# Antibody Fv variants against a Lachnospiraceae SH3b domain-containing protein

Target, an SH3b domain-containing protein from Lachnospiraceae (residues unprefixed): MIYSNATFTPYLVRVSIEDLNIRKGPGTDYDKTGKYTGKGAFTIVEEAEGKGASLWGLLKSYQKKRNGWISLDYAERV

Starting Fv (heavy and light chains prefixed H: and L:, each numbered sequentially): VH: QVQLVQSGAEVKKPGASVKVSCKAFGYTFTDHRMHWVRQAPGQGLEWVGWINPDTGRTNYAQKFQGRVTMTRDTSISTAYMELSRLRSDDTAVYYCARADEEGKYLGIWGQGTMVTVSS VL: DIQMTQSPSSVSASVGDRVTIACRASESVRKLLNWYQQRPGKAPQLLIYAASTLQSGVPSRFSGSGSGTDFTLTINSLQPEDFATYYCQQIRSDRRTFGGGTKLEIK

Here is the predicted structure of the unmutated complex.
């Protein structure tokens, strides 16, 4: 049996803080990429539970320089 | 082991500037934002701003815009706060405080620096 | 900026009492709220983050609750070392703000 991401609907969030870490996985126990989102709008393509936040979201970035996991505590669905 | 050590007390006249230092020990200085918080005698805590030592980026409380400058020197793991055009109501203890890596709370505080502004 | 209002501004209580301190935000901060304790002459210390999570080493008689705009700090069975000033702080925005503080006095 294969579960795919076909049932997940990507959505847009607005980040309201400048220095939101982008991590290599969903949780504070995963390494930081060393990049920040900055304030702005970002597309979430996957969610996961993990340490240090209520929920983690996987960013999709057309620039590819900001892909990774962020805490959704600092993001608001638009 | 983790500790923040601030520069000593300062007495200044109105119109002058003060620069308070905060030296970090026992952790990777650039991994944690540094906040500055002040407390006037008998009063509550007032957030002044933060600096990200990794990037040098700052964010200041609106009442301090144009008067406060926060900087850092990563080679000596030291953060600075400079407040200009001092007036008597700037008399306060100024604390530096380290945020956790996600910026969720201020877990480590310096001992405070008393700045007195009087004629 | 997000305004933080604490009530009461002071409270007088005895050892063994249960005390509740309120904090209200001018707009939703979700669960992005911290509580600090400050003893006279000392720097503040973190008690609770994320509205209800106790910092390591904080006694279990402290608890926090709330979400959105209304938050409480509860101290069960007050101890002599608990007589201090308590501050809430929102971290929803880059410009953090503290509440005005609640002074907890003996008697």
């Amino acid at each position: 049996m294969i579960y795919s991401n076909a049932t997940f609907t990507p959505y847009l969030v607005r980040v309201s803080i400048e220095d939101l870490n982008i991590r290599k996985g969903p949780g504070t126990d995963y390494d930081k990429t060393g990049k920040y989102t900055g304030k702005g709008a970002f597309t979430i393509v996957e969610e996961a539970e993990g340490k240090g936040a209520s929920l983690w979201g996987l960013l999709k970035s057309y620039q590819k320089k900001r892909n990774g996991w962020i805490s959704l505590d600092y993001a608001e669905r638009v | 082991q983790v500790q923040l050590v601030q520069s000593g007390a300062e007495v200044k006249k109105p119109g002058a500037s003060v620069k308070v230092s905060c030296k970090a020990f026992g952790y990777t200085f650039t991994d944690h934002r540094m906040h500055w918080v002040r407390q006037a005698p008998g009063q509550g805590l007032e957030w002044v701003g933060w600096i990200n030592p990794d990037t040098g980026r700052t964010n200041y409380a609106q009442k301090f815009q144009g008067r406060v400058t926060m900087t850092r020197d990563t080679s000596i793991s030291t953060a600075y706060m400079e407040l200009s055009r001092l007036r008597s109501d700037d008399t306060a203890v100024y604390y530096c405080a380290r945020a956790d890596e996600e910026g969720k709370y201020l877990g480590i505080w310096g001992q405070g620096t008393m700045v007195t502004v009087s004629s | 900026d997000i305004q933080m209002t604490q009530s009461p501004s002071s409270v007088s209580a005895s050892v063994g009492d249960r005390v509740t301190i309120a904090c209200r935000a001018s707009e939703s901060v979700r669960k992005l709220l911290n509580w600090y304790q400050q003893r006279p002459g000392k720097a503040p210390q973190l008690l609770i983050y994320a509205a209800s999570t106790l910092q390591s080493g904080v006694p279990s008689r402290f608890s926090g609750s709330g979400s959105g705009t209304d938050f409480t700090l509860t101290i069960n069975s007050l101890q002599p070392e608990d007589f201090a000033t308590y501050y809430c702080q929102q971290i929803r925005s880059d410009r953090r703000t503290f509440g005005g503080g609640t002074k907890l006095e003996i008697k």

All structures and effects on binding were computed, and none was measured.

## Mutant 1

G was changed to A at position H:103, and D to L at position L:94. H:G103 had grazed target Y74. L:D94 had contacted I17 and the E18 backbone and formed a salt bridge with K39, despite lying near the negative charge of E18. In predicted binding, this mutant fell far short of the starting design, which remained the current lead. It could not be placed reliably on the target, possibly because leucine cannot pair with K39.

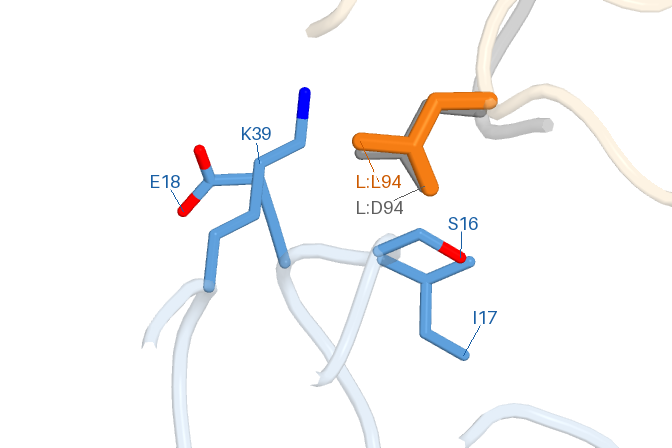
D to L at position L:94, overlaid on the earlier pose, with the old side chain gray, the new one orange and target I17, E18 and K39 blue. Throughout, dashed lines are the polar contacts of just the one model drawn; the text counts only contacts that most of the models share.

## Mutant 2

The changes were R to V at position L:30 and S to K at position L:93. L:R30 had paired with E76 and hydrogen-bonded to the D73 and A75 backbones, while L:S93 had brushed I17. Modeling suggested that the Fv lost affinity, and neither change was kept. No dependable pose emerged, but valine's inability to make arginine's polar contacts may have contributed.

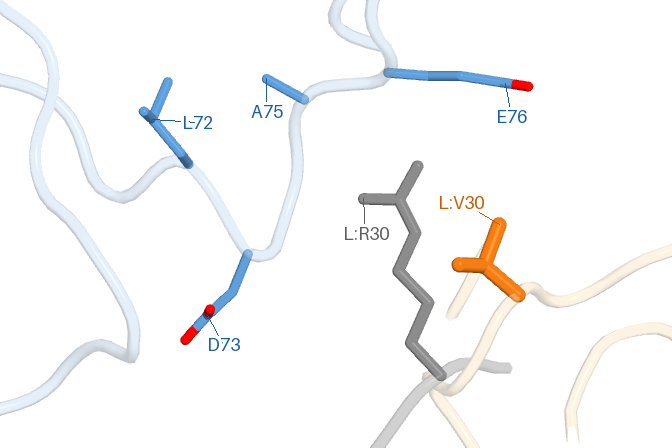
R to V at position L:30, with target D73, A75 and E76.

## Mutant 3

D was changed to I at position H:54, where aspartate had made only marginal contact with Y36. Predicted affinity moved sharply downward, and the current lead stood. The binding mode was unresolved, and so slight an original contact did not explain the loss.

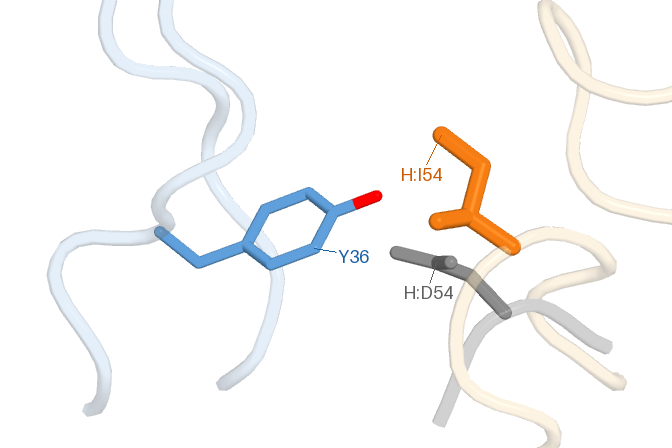
D to I at position H:54, with target Y36.

## Mutant 4

This mutant combined E to N at position H:101 with R to Y at position L:30. The H:E101 backbone had hydrogen-bonded to N21, and L:R30 had engaged D73, A75 and E76. Its computed binding greatly underperformed that of the current lead, and it was set aside. No reliable complex was obtained. Removing either charge may have weakened electrostatic complementarity with the target.

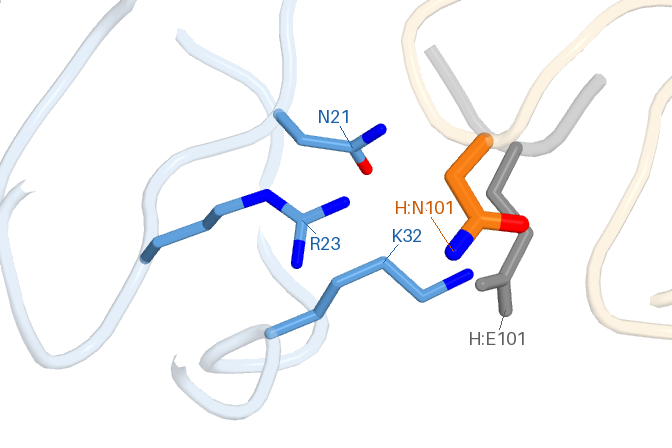
E to N at position H:101, with target N21, R23 and K32.

## Mutant 5

R was changed to Q at position H:33, and G to E at position H:103. H:R33 had rested against D19, and H:G103 had only skimmed Y74. Modeling suggested that the Fv gained affinity, and this mutant became the current lead. H:Q33 hydrogen-bonded to D19, and the H:E103 backbone to Y74. Glutamine's shorter side chain may have presented a better-placed donor to the carboxylate, although either change could have produced the gain.

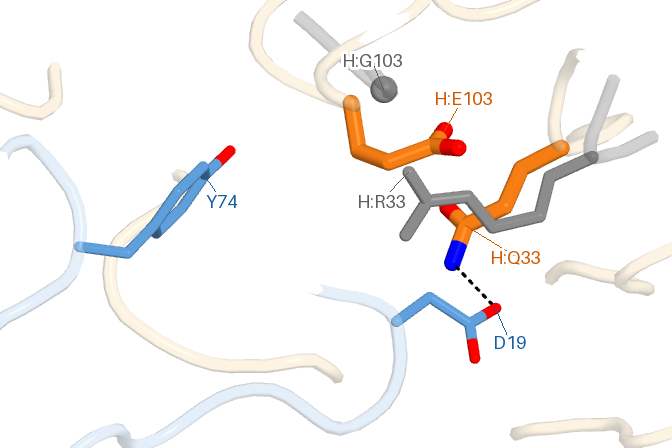
R to Q at position H:33 and G to E at position H:103, with target D19 and Y74.

## Mutant 6

N was changed to I at position H:52, where asparagine had hydrogen-bonded to both D19 and Y36. Under this change, predicted affinity dropped steeply, so asparagine was retained. H:I52 lay against Y36 but made neither bond. The H:R57 salt bridge to D19, H:W50 packing against D19 and the H:D54 hydrogen bond to Y36 also disappeared. New contacts elsewhere did not compensate, suggesting that the small amide organized a wider polar network.

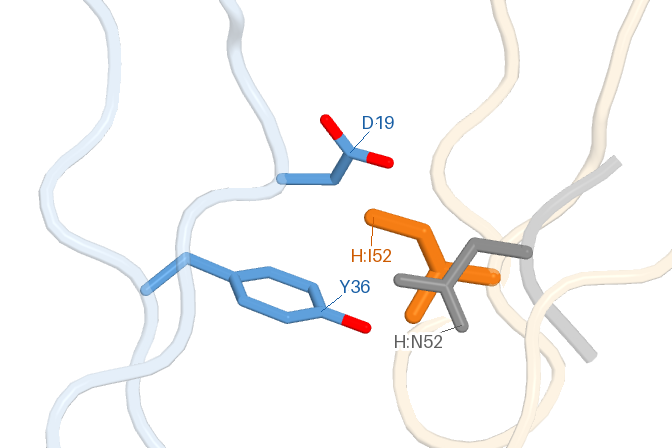
N to I at position H:52, with target D19 and Y36.

## Mutant 7

The changes were T to I at position H:55 and E to Y at position H:103. H:T55 had scarcely reached Y36, and H:E103 had bonded to Y74 through its backbone. The mutant outperformed the current lead in predicted binding and replaced it. H:I55 packed against Y36. H:Y103 kept the backbone bond, lay against I17, D19 and Y74, and hydrogen-bonded to N21 and the D19 backbone. Added burial at one or both positions probably outweighed the contacts lost by H:Q33, H:W50 and H:K104.

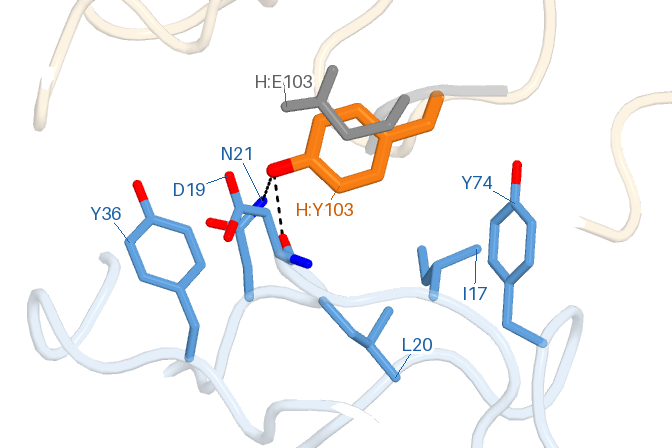
E to Y at position H:103, with target I17, D19, N21 and Y74.

## Mutant 8

E was changed to D at position H:101, and D to S at position L:94. H:E101 had made a backbone hydrogen bond to N21, and L:D94 had contacted I17, E18 and K39. Modeling indicated a large loss of affinity, and both changes were dropped. The pose was uncertain. Loss of the K39 salt bridge was a plausible cause, but could not be separated from the shortening of H:101.

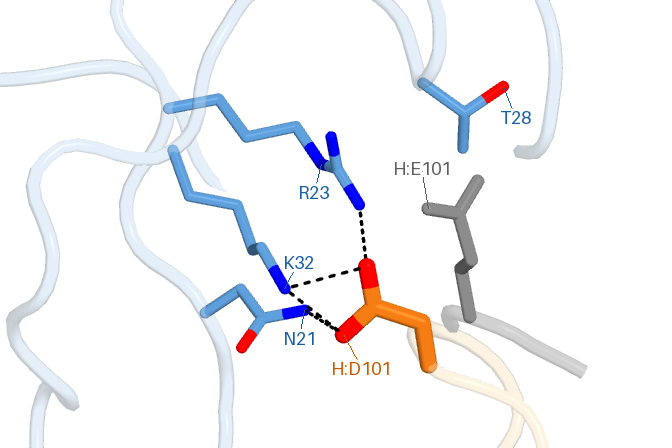
E to D at position H:101, with target N21, R23 and K32.

## Mutant 9

This mutant carried E to Q at position H:102 and I to F at position L:91. H:E102 had paired with R23, hydrogen-bonded to N21 and touched T28 and W56, while L:I91 had grazed Y74. Predicted affinity hardly moved, and the current lead was kept. H:Q102 contacted T28, G52 and Y74, and L:F91 packed against Y74. H:E101 took over the salt bridge to R23, which may have offset the missing charge.

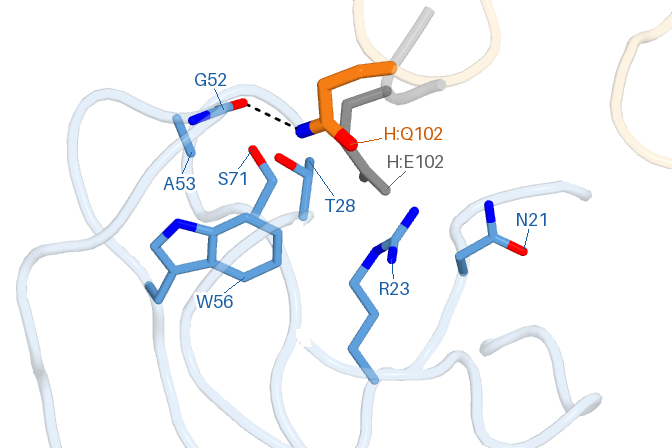
E to Q at position H:102, with target N21, R23, T28 and G52.

## Mutant 10

K was changed to L at position H:104, where lysine had hydrogen-bonded to the G52 backbone. The mutant's computed binding paralleled that of the current lead, and it was not adopted. H:L104 leaned against Y74. H:Q33 and H:W50 regained D19 and H:E101 paired with R23, while H:Y103 lost its I17 contact and its bond to the D19 backbone. These exchanges apparently balanced.

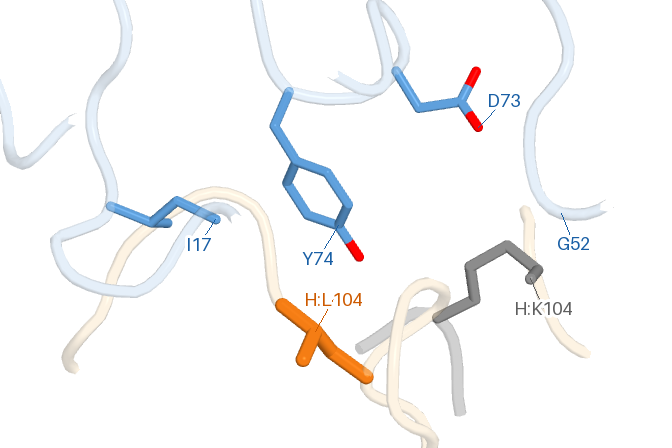
K to L at position H:104, with target G52, D73 and Y74.

## Mutant 11

The changes were D to S at position H:54 and E to K at position H:102. In the current lead, H:D54 had hydrogen-bonded to Y36, and H:E102 had engaged N21, R23, T28 and W56. Modeling suggested that the Fv lost much of its affinity, and the mutant was discarded. No trustworthy pose was found. Lysine would probably be repelled by R23, although replacing H:D54 alone had also been costly in mutant 3.

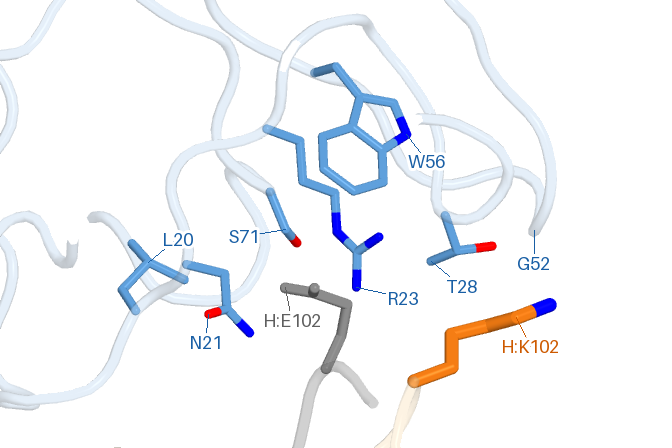
E to K at position H:102, with target N21, R23, T28 and W56.

## Mutant 12

D was changed to Y at position L:94, and R to T at position L:96. L:D94 had contacted I17 and E18 and paired with K39, whereas L:R96 had only brushed Y74. Predicted affinity moved far downward, leaving the current lead in place. L:Y94 lay against I17 and E18 and bonded to the E18 and D19 backbones, and L:T96 made no persistent contact. The new bonds may not have made up for the K39 salt bridge, or threonine may have supported the loop poorly.

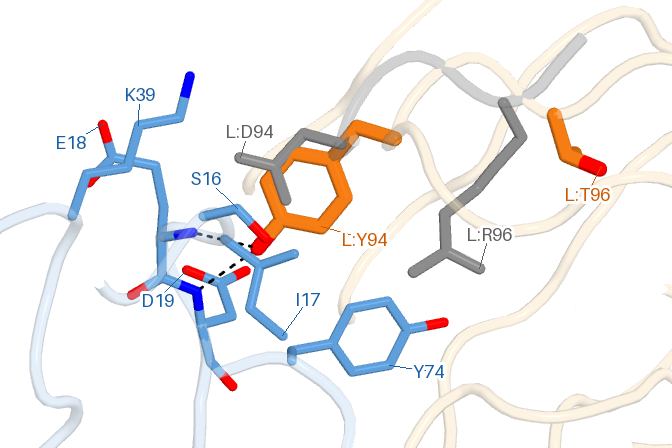
D to Y at position L:94 and R to T at position L:96, with target I17, E18, K39 and Y74.

## Mutant 13

This mutant combined R to Y at position L:92 with R to W at position L:96. L:R92 had formed a salt bridge with E76 and a backbone hydrogen bond to S16, and L:R96 had skimmed Y74. It underperformed the current lead in predicted binding and was not kept. L:Y92 hydrogen-bonded to E76, L:W96 remained peripheral, and L:D94 lost its bond to the E18 backbone. A neutral donor may have suited E76 less than a cation did, though tryptophan's bulk could also have mattered.

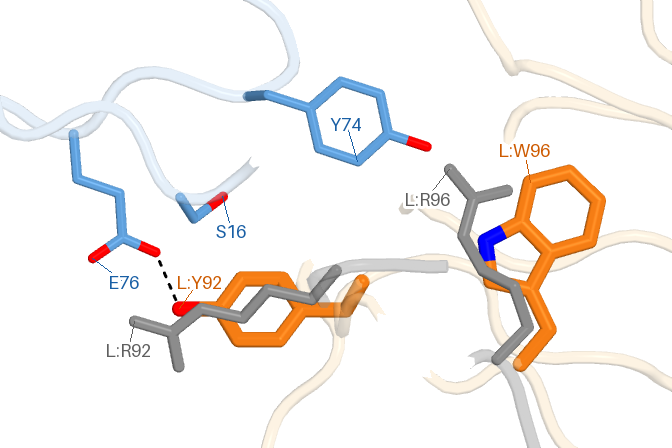
R to Y at position L:92 and R to W at position L:96, with target S16, Y74 and E76.

## Mutant 14

I was changed to G at position H:55, and R to Y at position L:30. H:I55 had packed against Y36, and L:R30 had engaged E76 and the D73 backbone. In the model the Fv lost affinity, so the current lead stood. H:G55 had no stable target contact, and H:D54 lost its bond to Y36. L:Y30 touched and hydrogen-bonded to E76 without a salt bridge. Reduced packing and lost charge pairing were both plausible causes.

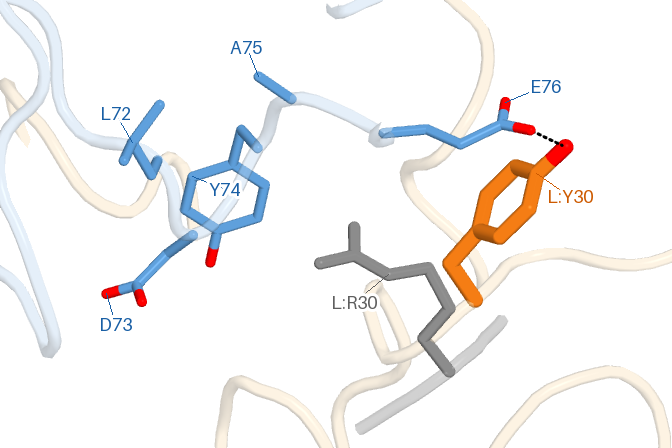
R to Y at position L:30, with target D73, A75 and E76.

## Mutant 15

R was changed to Y at position L:96, where arginine had made only glancing contact with Y74. Under this change, predicted affinity moved upward, and the mutant became the current lead. L:Y96 made no consistent target contact. Elsewhere, H:Q33 and H:W50 regained D19, H:E101 paired with R23, and H:Y103 lost some contacts. The same shifts had brought no gain in mutant 10, so the contacts did not explain the result. Tyrosine may instead have improved packing within the Fv.

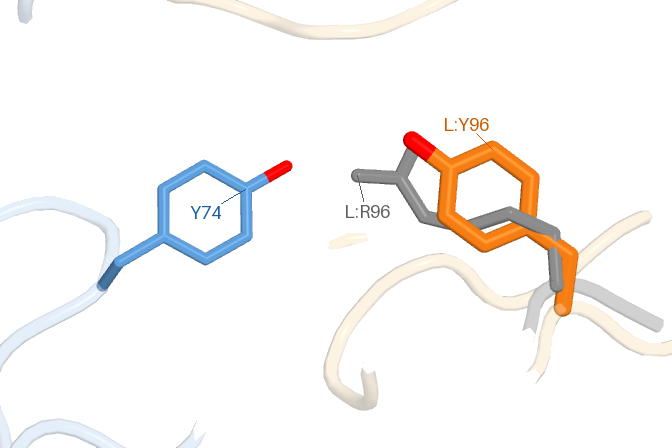
R to Y at position L:96, with target Y74.

## Mutant 16

The changes were I to F at position L:91 and D to S at position L:94. L:I91 had grazed Y74, and L:D94 had contacted I17, E18 and K39. The mutant's computed binding trailed that of the current lead, which was retained. L:F91 packed against Y74, and L:S94 hydrogen-bonded to E18 but no longer engaged I17 or K39. Because L:F91 had been tolerated in mutant 9, the loss of aspartate was the likelier cause.

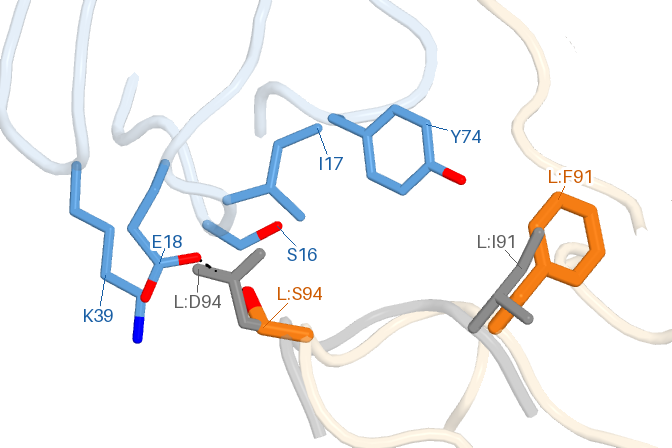
I to F at position L:91 and D to S at position L:94, with target I17, E18, K39 and Y74.

## Mutant 17

D was changed to E at position H:31, and N to G at position H:52. H:D31 had paired with K32, and H:N52 had bridged D19 and Y36. Modeling suggested a severe loss of affinity, and neither change was carried forward. The complex could not be modeled reliably. Since glutamate preserved the charge at H:31, the missing asparagine amide was the more probable cause, consistent with mutant 6.

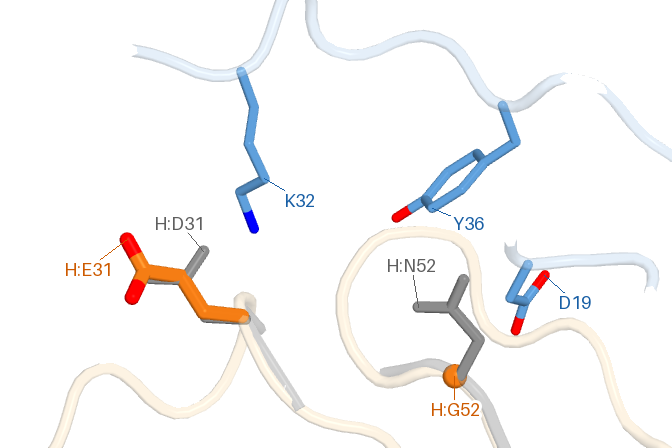
D to E at position H:31 and N to G at position H:52, overlaid on the earlier pose, with target D19, K32 and Y36.

## Mutant 18

I was changed to L at position H:55, where isoleucine had rested against Y36. Predicted affinity moved downward, and isoleucine was kept. H:L55 still packed against Y36, but H:R57 lost contact with E18 and L:D94 lost its salt bridge to K39, while some packing was gained at R23 and D73. Leucine's different branching may have shifted how the Fv sat on the target.

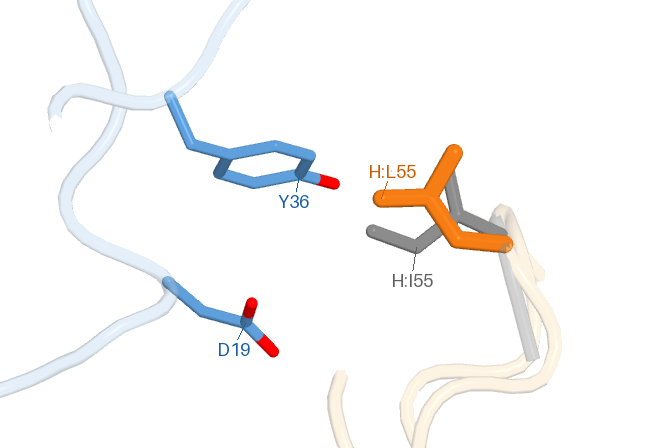
I to L at position H:55, with target D19 and Y36.

## Final design and target preferences

The best design was mutant 15, which carried R to Q at position H:33, T to I at position H:55, G to Y at position H:103 and R to Y at position L:96. Its predicted binding far exceeded that of the starting Fv, and its interface was modeled with confidence.

Final Fv: VH: QVQLVQSGAEVKKPGASVKVSCKAFGYTFTDHQMHWVRQAPGQGLEWVGWINPDIGRTNYAQKFQGRVTMTRDTSISTAYMELSRLRSDDTAVYYCARADEEYKYLGIWGQGTMVTVSS VL: DIQMTQSPSSVSASVGDRVTIACRASESVRKLLNWYQQRPGKAPQLLIYAASTLQSGVPSRFSGSGSGTDFTLTINSLQPEDFATYYCQQIRSDRYTFGGGTKLEIK

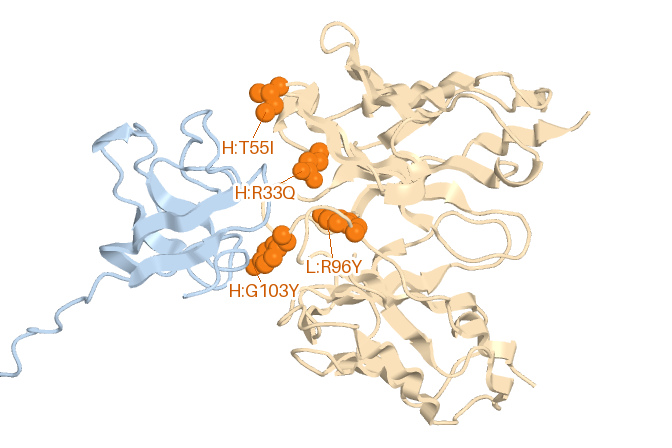
The final complex, with the target pale blue, the Fv pale orange and side chains that differ from the start as orange spheres.

The predictions favored a polar network around target D19 and Y36. H:N52 bonded to both and H:D54 to Y36, while H:Q33, H:W50 and H:R57 surrounded D19. Isoleucine at H:52 or H:54 was strongly disfavored, yet at H:55, where it packed against Y36, it was preferred even to leucine.

Complementary charges were also favored: acidic H:D31, H:E101 and H:E102 facing K32 and R23, L:D94 facing K39, and arginines at L:30 and L:92 near E76. Every mutant replacing L:D94 or L:R30 lost predicted affinity, although each carried a second change. Neutral residues were tolerated at H:102 and H:104, whereas the mutant with lysine at H:102 fared poorly.

Tyrosine was favored at L:96, apparently indirectly, and at H:103, where its effect was not isolated. In the final model, H:Y103 lay against G52 and A53 and kept its backbone bond to Y74. Overall, the predictions favored adding well-fitted packing beside the polar contacts, and argued against trading the D19 and Y36 hydrogen bonds or the K39 and E76 charge pairs for bulk.